The target was an MRM3-like substrate binding domain-containing protein from Streptomyces.

Target sequence: MTPIDAIKDPRIATARSLATRAGRDAAGLCLVEGPSLIRQARAAGARLAYVLTSVDATGDDPSLHAELCDAHMPVHTVRAGLLRKITGGAKPVDWLAVAHLPAPCSTVAPAGSPTRRPR

Starting nanobody (VHH), numbered sequentially along the chain: QVQLVESGGGSVQAGGSLRLSCAASGNDFPINNSGWFRQAPGKEREGVAALDILLGKTYYADSVKGRFTVSLDNAKNTVYLQMNSLKPEDTALYYCAAARRYYTEGLLSPSIYAYWGQGTQVTVSA

Computed backbone of the complex, before any changes:
Amino acid sequence: MTPIDAIKDPRIATARSLATRAGRDAAGLCLVEGPSLIRQARAAGARLAYVLTSVDATGDDPSLHAELCDAHMPVHTVRAGLLRKITGGAKPVDWLAVAHLPAPCSTVAPAGSPTRRPR
Amino acid sequence: QVQLVESGGGSVQAGGSLRLSCAASGNDFPINNSGWFRQAPGKEREGVAALDILLGKTYYADSVKGRFTVSLDNAKNTVYLQMNSLKPEDTALYYCAAARRYYTEGLLSPSIYAYWGQGTQVTVSA
């Protein structure tokens, strides 16, 4: 109920670790920034683990919020400004999803093919 | 490089309680799955309780549901197992474990865990 406000919260700490390849490989997770890419990732069959939204931006995309709630996707509100620390602060970030990694050799968005296949 | 240290084991009469602790150190990346396992003499190691730290979900073996509670103290980087209404059948060596990768299924299976503690003995007298 209360927005996440601690940098040490496990959901924040894990998201921060995904800024590097080593962190992504260790956890088997990656980040998806913004409502548009979150929709695209879902349409492509990506498995989201949870979603973070800034407390002051949760209502800015009510259709995405409703879609995620209908899918029983964990959506956590976060204190304003805390998401920027996860992404390095280059752009305002209001929505951030944590997703399970597909196959490691598939860095081009392959339609429905999240497998480890050497090329 | 992750080190897990259990404490809190000991001897107790049936119906009693114990709280086990598992402190983690040396981890370069956050630990997102933790579990408690036990092994009695001559038996296979079995999952007792597990925690999905990211989702805050807990899982329990049927034999301990309602009696055992797993919890996390983020500030101390410590996972606890509160064991109430202990029975002689709970006598075992108890291990804590942590996974390298994040899993959402099979959290009571030892196969997903890469890091293990040394174990702490729990003995429950009739």

All structures and all gains or losses in binding described here came from computation, and none was checked by experiment.

## Mutant 1

N32→F + Y102→F was expected to be a much weaker binder than the starting design, which served as the first reference. In that design, N32 in CDR1 hydrogen-bonded to the target's helical T14. Y102 in CDR3 made a backbone-to-backbone hydrogen bond with target A27 and lay against the strand residues L29 and H100. Phenylalanine lacks both the amide of asparagine and the hydroxyl of tyrosine, so either polar group may have been missed. The mutant could not be placed reliably on the target, leaving its own contacts unknown.

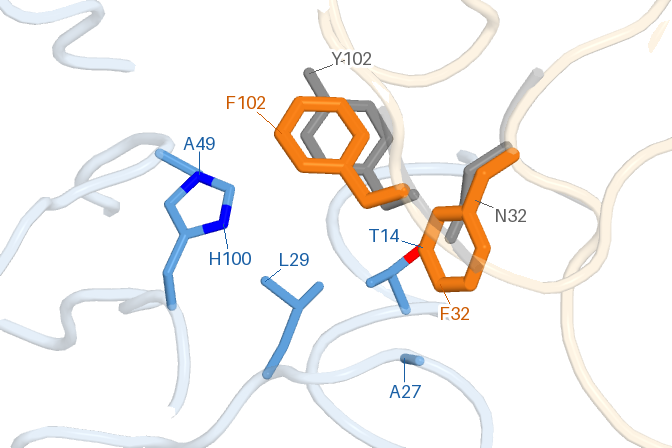
Y102→F and N32→F near target T14, A27, L29 and H100, with old side chains in gray, new ones in orange and target residues in blue. In every panel, a dashed line is a polar contact in that particular model; the text follows the consensus of the predictions, so the two can differ.

## Mutant 2

For N32→R + T104→V, the predicted effect was strongly negative. T104 in CDR3 had hydrogen-bonded to R47 in a target loop, and valine has a similar shape but no hydroxyl to offer. Arginine at binder position 32 put a long, charged chain where a short amide had reached target T14. Both edits thus disturbed polar contacts, but with no dependable model of the complex, their shares of the loss could not be separated.

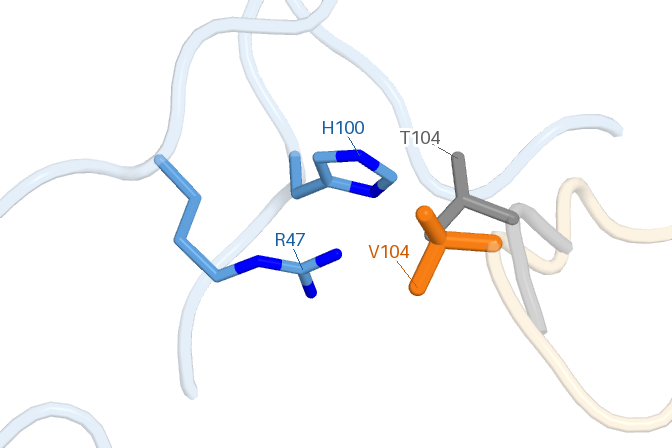
T104→V near target R47 and H100, with the mutant laid onto the reference pose.

## Mutant 3

F29→S + R100→L was expected to help greatly. F29 in CDR1 had rested on target A22, G23 and A26, which the smaller serine only grazed. In CDR3 the change ran the other way: R100 had hardly reached target A26 and A27, whereas leucine packed against A26. The binder's R101 also gained a backbone-to-backbone hydrogen bond with A26, and its framework residue N74 gained a hydrogen bond to the backbone of target K8.

An alanine's methyl group is a natural partner for leucine, and removing the phenyl ring may have let CDR3 settle closer to the same patch. Neither edit was tested alone, so the credit belonged to the pair. Both were carried forward in the new reference.

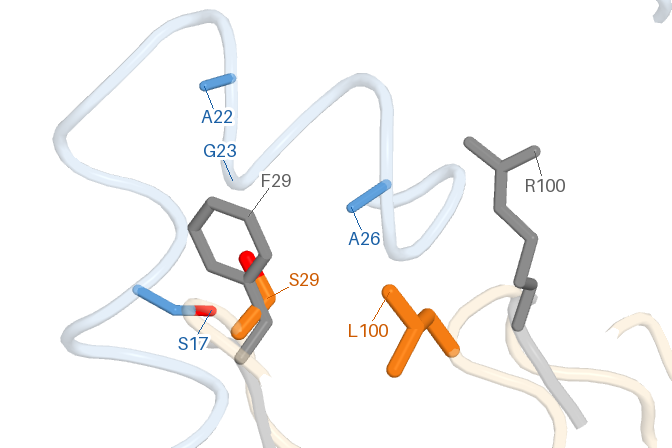
F29→S and R100→L beside target S17, A22, G23 and A26.

## Mutant 4

Adding A99→S + S109→R gave what was expected to be a stronger binder. Neither CDR3 position touched the target consistently before or after, so the contacts did not explain the gain. An indirect effect on loop shape or overall charge was possible. This mutant became the reference, keeping the edits from mutant 3.

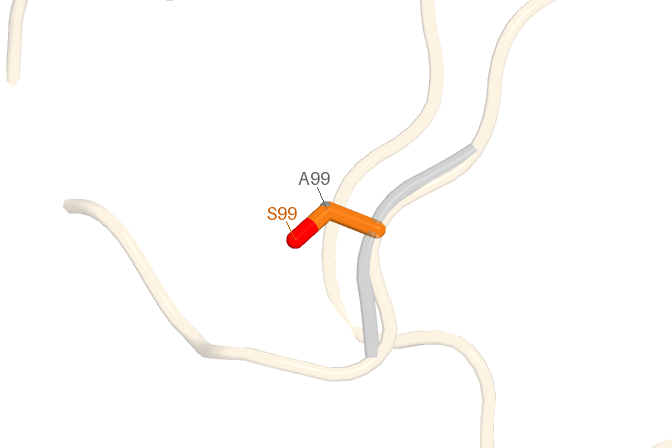
A99→S, with no target residue close enough to be drawn.

## Mutant 5

L54→V + Y102→T was expected to hurt badly. L54 in CDR2 had lain against target P10 and T14 on a helix and Y50 on a strand, while the binder's Y102 covered target L29 and H100. Both replacements were shorter and branched close to the backbone, which could have left these surfaces poorly covered. No trustworthy binding arrangement emerged to test that reading.

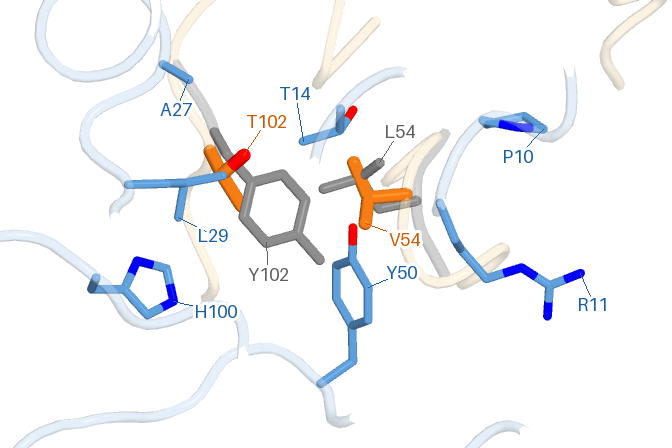
Y102→T and L54→V near target P10, T14, L29, Y50 and H100.

## Mutant 6

The predicted effect of P30→Q + L100→F was large and negative. P30 in CDR1 had fitted against A13 and S17 on the target helix, and L100 against target A26. Proline supplies a compact nonpolar ring and restrains its loop, neither of which glutamine does. Phenylalanine kept position 100 hydrophobic but may have been too broad and rigid for the space. These remained inferences, since the mutant's position on the target was uncertain.

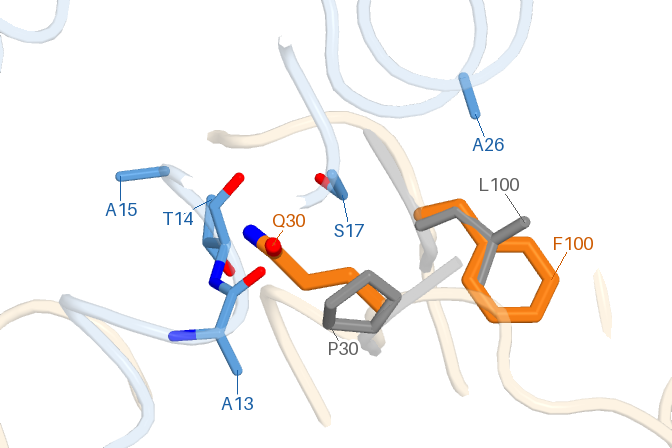
P30→Q and L100→F near target A13, S17 and A26, with the mutant laid onto the reference pose.

## Mutant 7

With P30→F + I53→G, the nanobody was expected to be a far weaker binder. Phenylalanine placed a large ring where proline had met the small target residues A13 and S17. Glycine removed the CDR2 side chain that had leaned on target P10 and would also have made the loop more flexible. Crowding at one site and a gap at the other were both plausible, although the modelled complex was too unreliable to show either.

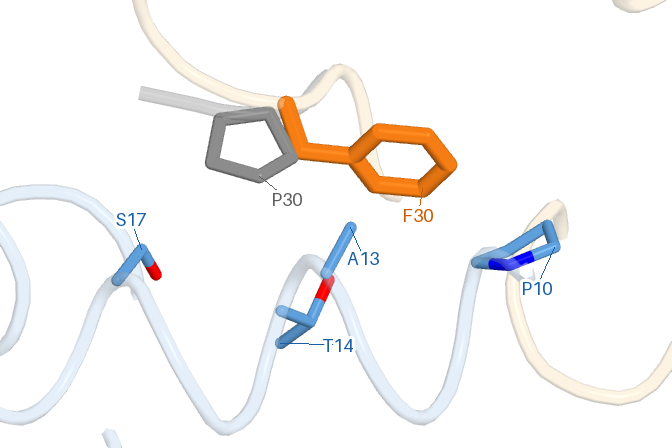
P30→F beside target P10, A13, T14 and S17.

## Mutant 8

N32→Q + Y102→M was expected to hurt considerably. Yet glutamine kept the hydrogen bond to target T14, and methionine kept the backbone bond with A27 and the packing on L29 and H100. Methionine also reached target A49, and the binder's L54 picked up R11.

The contacts therefore did not account for the loss. Both new side chains were more flexible than those they replaced, so holding them in place may have cost more. Touching the same residues need not mean fitting them equally well.

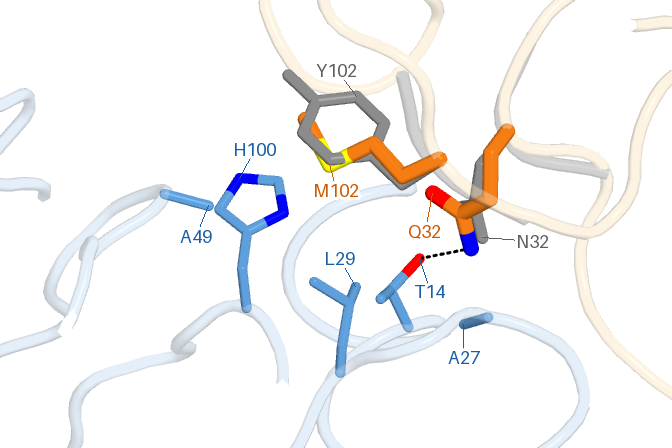
Y102→M and N32→Q against target T14, A27, L29, A49 and H100.

## Mutant 9

A strongly negative effect was predicted for L55→M + L100→W. L55 in CDR2 had packed against P74 in a target loop, and methionine was a fairly conservative substitute. Tryptophan was a much bigger change for the position facing target A26. As with phenylalanine in mutant 6, bulk there was a reasonable suspect, but the lack of a credible pose and the accompanying edit left this unsettled.

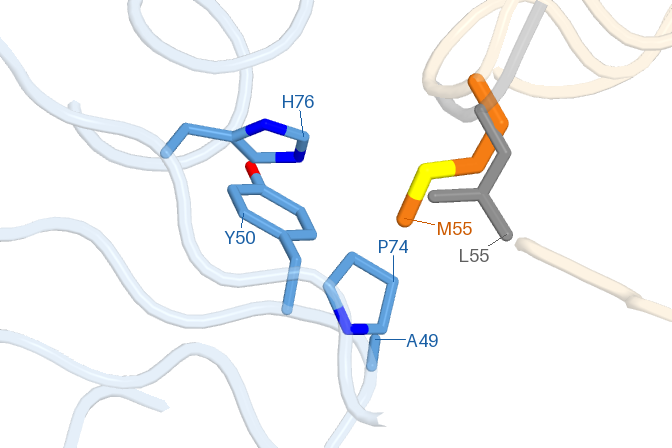
L55→M near target A49, Y50, P74 and H76, with the mutant laid onto the reference pose.

## Mutant 10

N32→F + L54→V was expected to be a weaker binder than the reference. Phenylalanine traded the hydrogen bond to target T14 for packing on T14 and A27. Valine kept target T14 and Y50 and reached R11, but let go of P10. Elsewhere, the binder's L55 gained target R11 and Y50, and its T104 hydrogen-bonded to H100. Meanwhile its P30 lost target A13 and S17, and its I53 lost P10.

The new contacts apparently did not make up for the loosened hold on the helix. Both edits had appeared earlier, each paired with a change at Y102, and those mutants had lost a reliable pose altogether. That comparison suggested the tyrosine mattered.

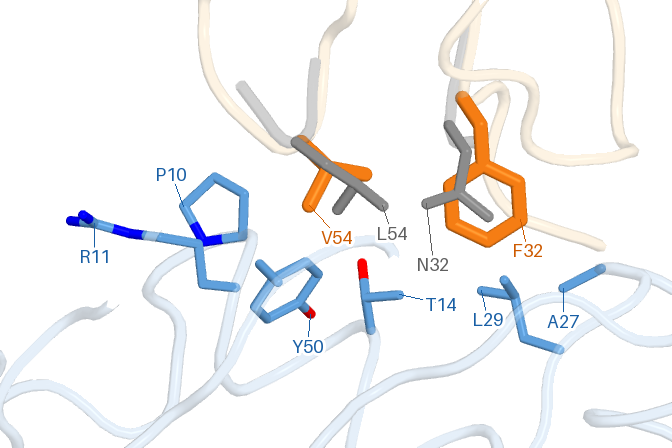
L54→V and N32→F among target P10, R11, T14, A27 and Y50.

## Mutant 11

P30→K + L100→D was expected to do substantial harm. Both edits put charges where nonpolar binder side chains had packed, proline on target A13 and S17 and leucine on A26. A charged group is costly to strip of water unless it finds a partner, and those target residues offered no opposite charge. The mutant had no well-defined placement, so this explanation rested on chemistry alone.

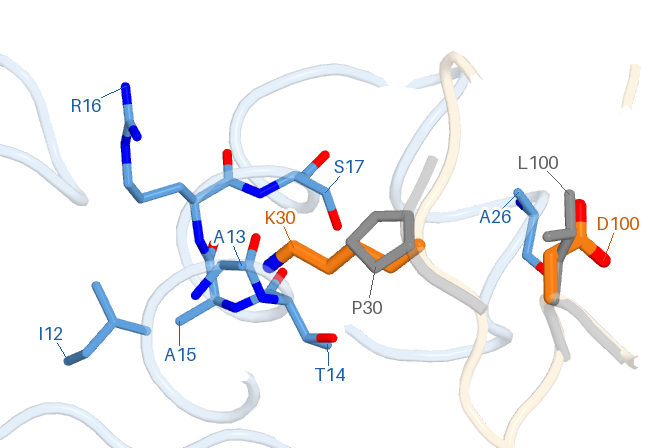
P30→K and L100→D near target A13, R16, S17 and A26, with the mutant laid onto the reference pose.

## Mutant 12

For S29→L + Y102→L, the prediction was a much weaker binder. Leucine at binder position 29 packed on target G23, which serine had only brushed, and the binder's P30 gained T14. Leucine at 102 preserved the backbone bond with target A27 and still touched L29 and H100.

Again the contacts gave no clear cause. Restored bulk at binder position 29 may have undone part of the gain from mutant 3, or leucine may have been a poor substitute for tyrosine's flat ring.

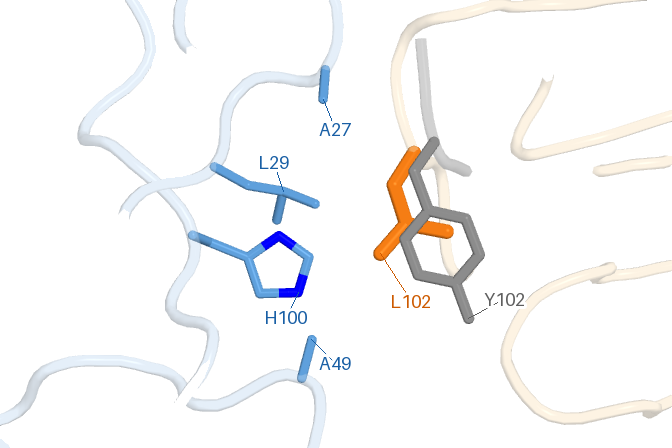
Y102→L against target A27, L29, A49 and H100.

## Mutant 13

The predicted effect of L55→E + K57→R, both in CDR2, was positive. Glutamate retained leucine's packing on target P74 and added a hydrogen bond to H76 on a target strand. Arginine lightly touched P74, where lysine had made no lasting contact, and the binder's L54 gained target R11.

Glutamate plausibly suited this site because its methylene groups could lie on the proline while its carboxylate reached the histidine, though the contribution of R57 was not isolated. Both edits were carried into the new reference.

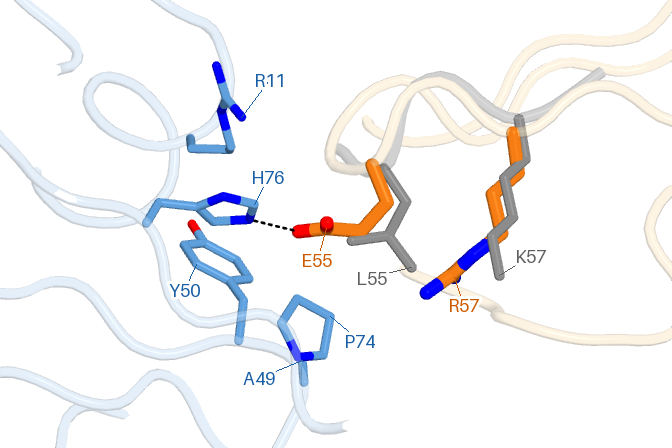
L55→E and K57→R near target Y50, P74 and H76.

## Mutant 14

I53→M + Y102→M was expected to hurt severely. Methionine at 53 made only glancing contact with target P10, against which isoleucine had packed. At 102, the reference's tyrosine touched target L29, A49 and H100; methionine kept L29, A49 and the backbone bond with A27, but lost H100. Flexible chains seemed to fill these sites less well than a branched side chain and an aromatic ring, consistent with mutant 8.

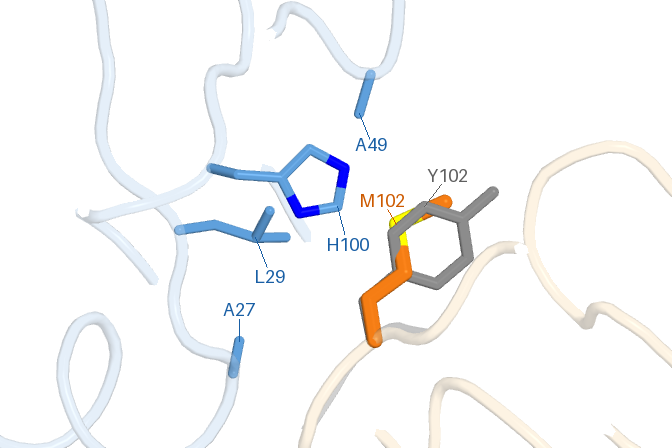
Y102→M beside target A27, L29, A49 and H100.

## Mutant 15

L54→G + L100→N was expected to produce a far weaker binder. In the reference, L54 spanned target P10, R11, T14 and Y50, and glycine left no side chain to do so. Asparagine was close to leucine in size but presented a polar amide to the methyl group of target A26. Losing hydrophobic packing in both CDR2 and CDR3 was a likely cause, though no convincing complex was obtained.

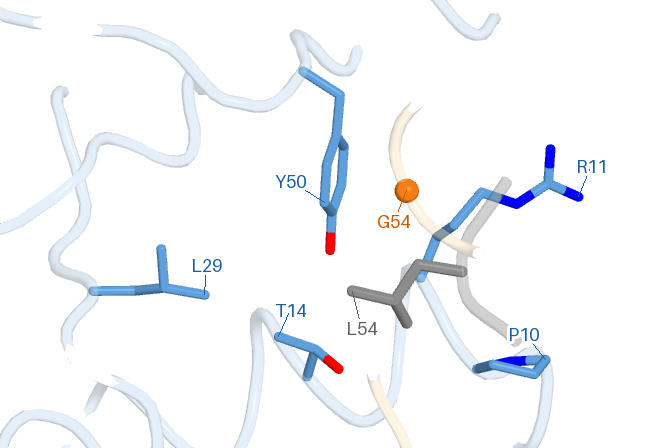
L54→G near target P10, R11, T14, L29 and Y50.

## Mutant 16

R101→Y + Y102→L had a strongly negative predicted effect, and the nanobody adopted a different pose. The binder's R101 had packed on target A27 and G28 and bonded through its backbone to A26; tyrosine instead lay against S17 and A27. Leucine at 102 left target L29, A49 and H100 for P10 and R11, with a backbone hydrogen bond to T14. The backbone pairing with target A26 and A27 was gone, suggesting that these side chains had helped to hold CDR3 in register.

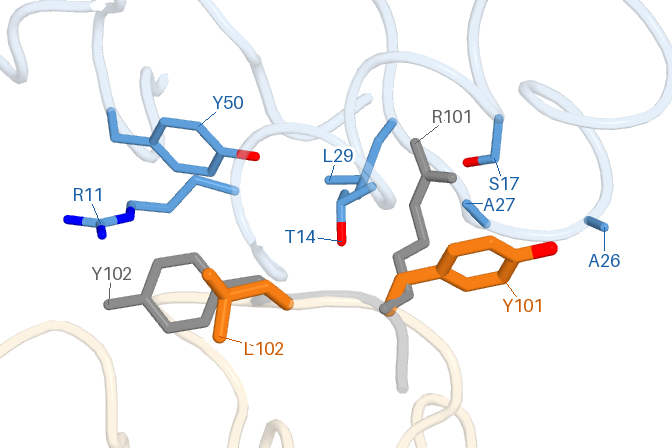
R101→Y and Y102→L near target R11, T14, S17, A26 and A27, with the reference binder laid onto the new pose.

## The best design and what the target favored

Mutant 13 was the best design, carrying F29→S + L55→E + K57→R + A99→S + R100→L + S109→R. It was expected to be a much stronger binder than the starting nanobody, and its interface was modelled with confidence.

Final sequence: QVQLVESGGGSVQAGGSLRLSCAASGNDSPINNSGWFRQAPGKEREGVAALDILEGRTYYADSVKGRFTVSLDNAKNTVYLQMNSLKPEDTALYYCAASLRYYTEGLLRPSIYAYWGQGTQVTVSA

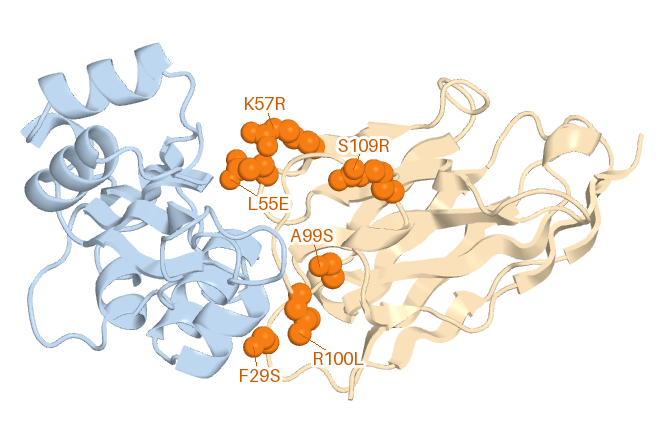
The whole final complex, with the target in pale blue, the binder in pale orange and the side chains that differ from the start as orange spheres.

Because edits came in pairs, preferences at single positions remained inferences. In CDR3, the predictions favored a medium-sized aliphatic L100 on target A26, followed by R101 and Y102 pairing through their backbones with target A26 and A27. Tyrosine's ring covered target L29, A49 and H100, and every mutant that replaced it was expected to bind much more weakly.

Along the target helix from P10 to S17, the predictions favored the binder's compact P30, the short amide of N32 and the branched hydrophobic I53 and L54, with framework N74 bonding to nearby target K8. They also favored a small residue at binder position 29 and a glutamate at 55 able to reach target H76, accompanied by R57. S99 and R109 came with a predicted gain but had no evident role at the interface. The changes to avoid were aromatic or polar replacements for the binder's L100, larger residues at 30 and 32, shorter ones at 53 and 54, and any of the tested substitutes for Y102, even when the contacts appeared to survive.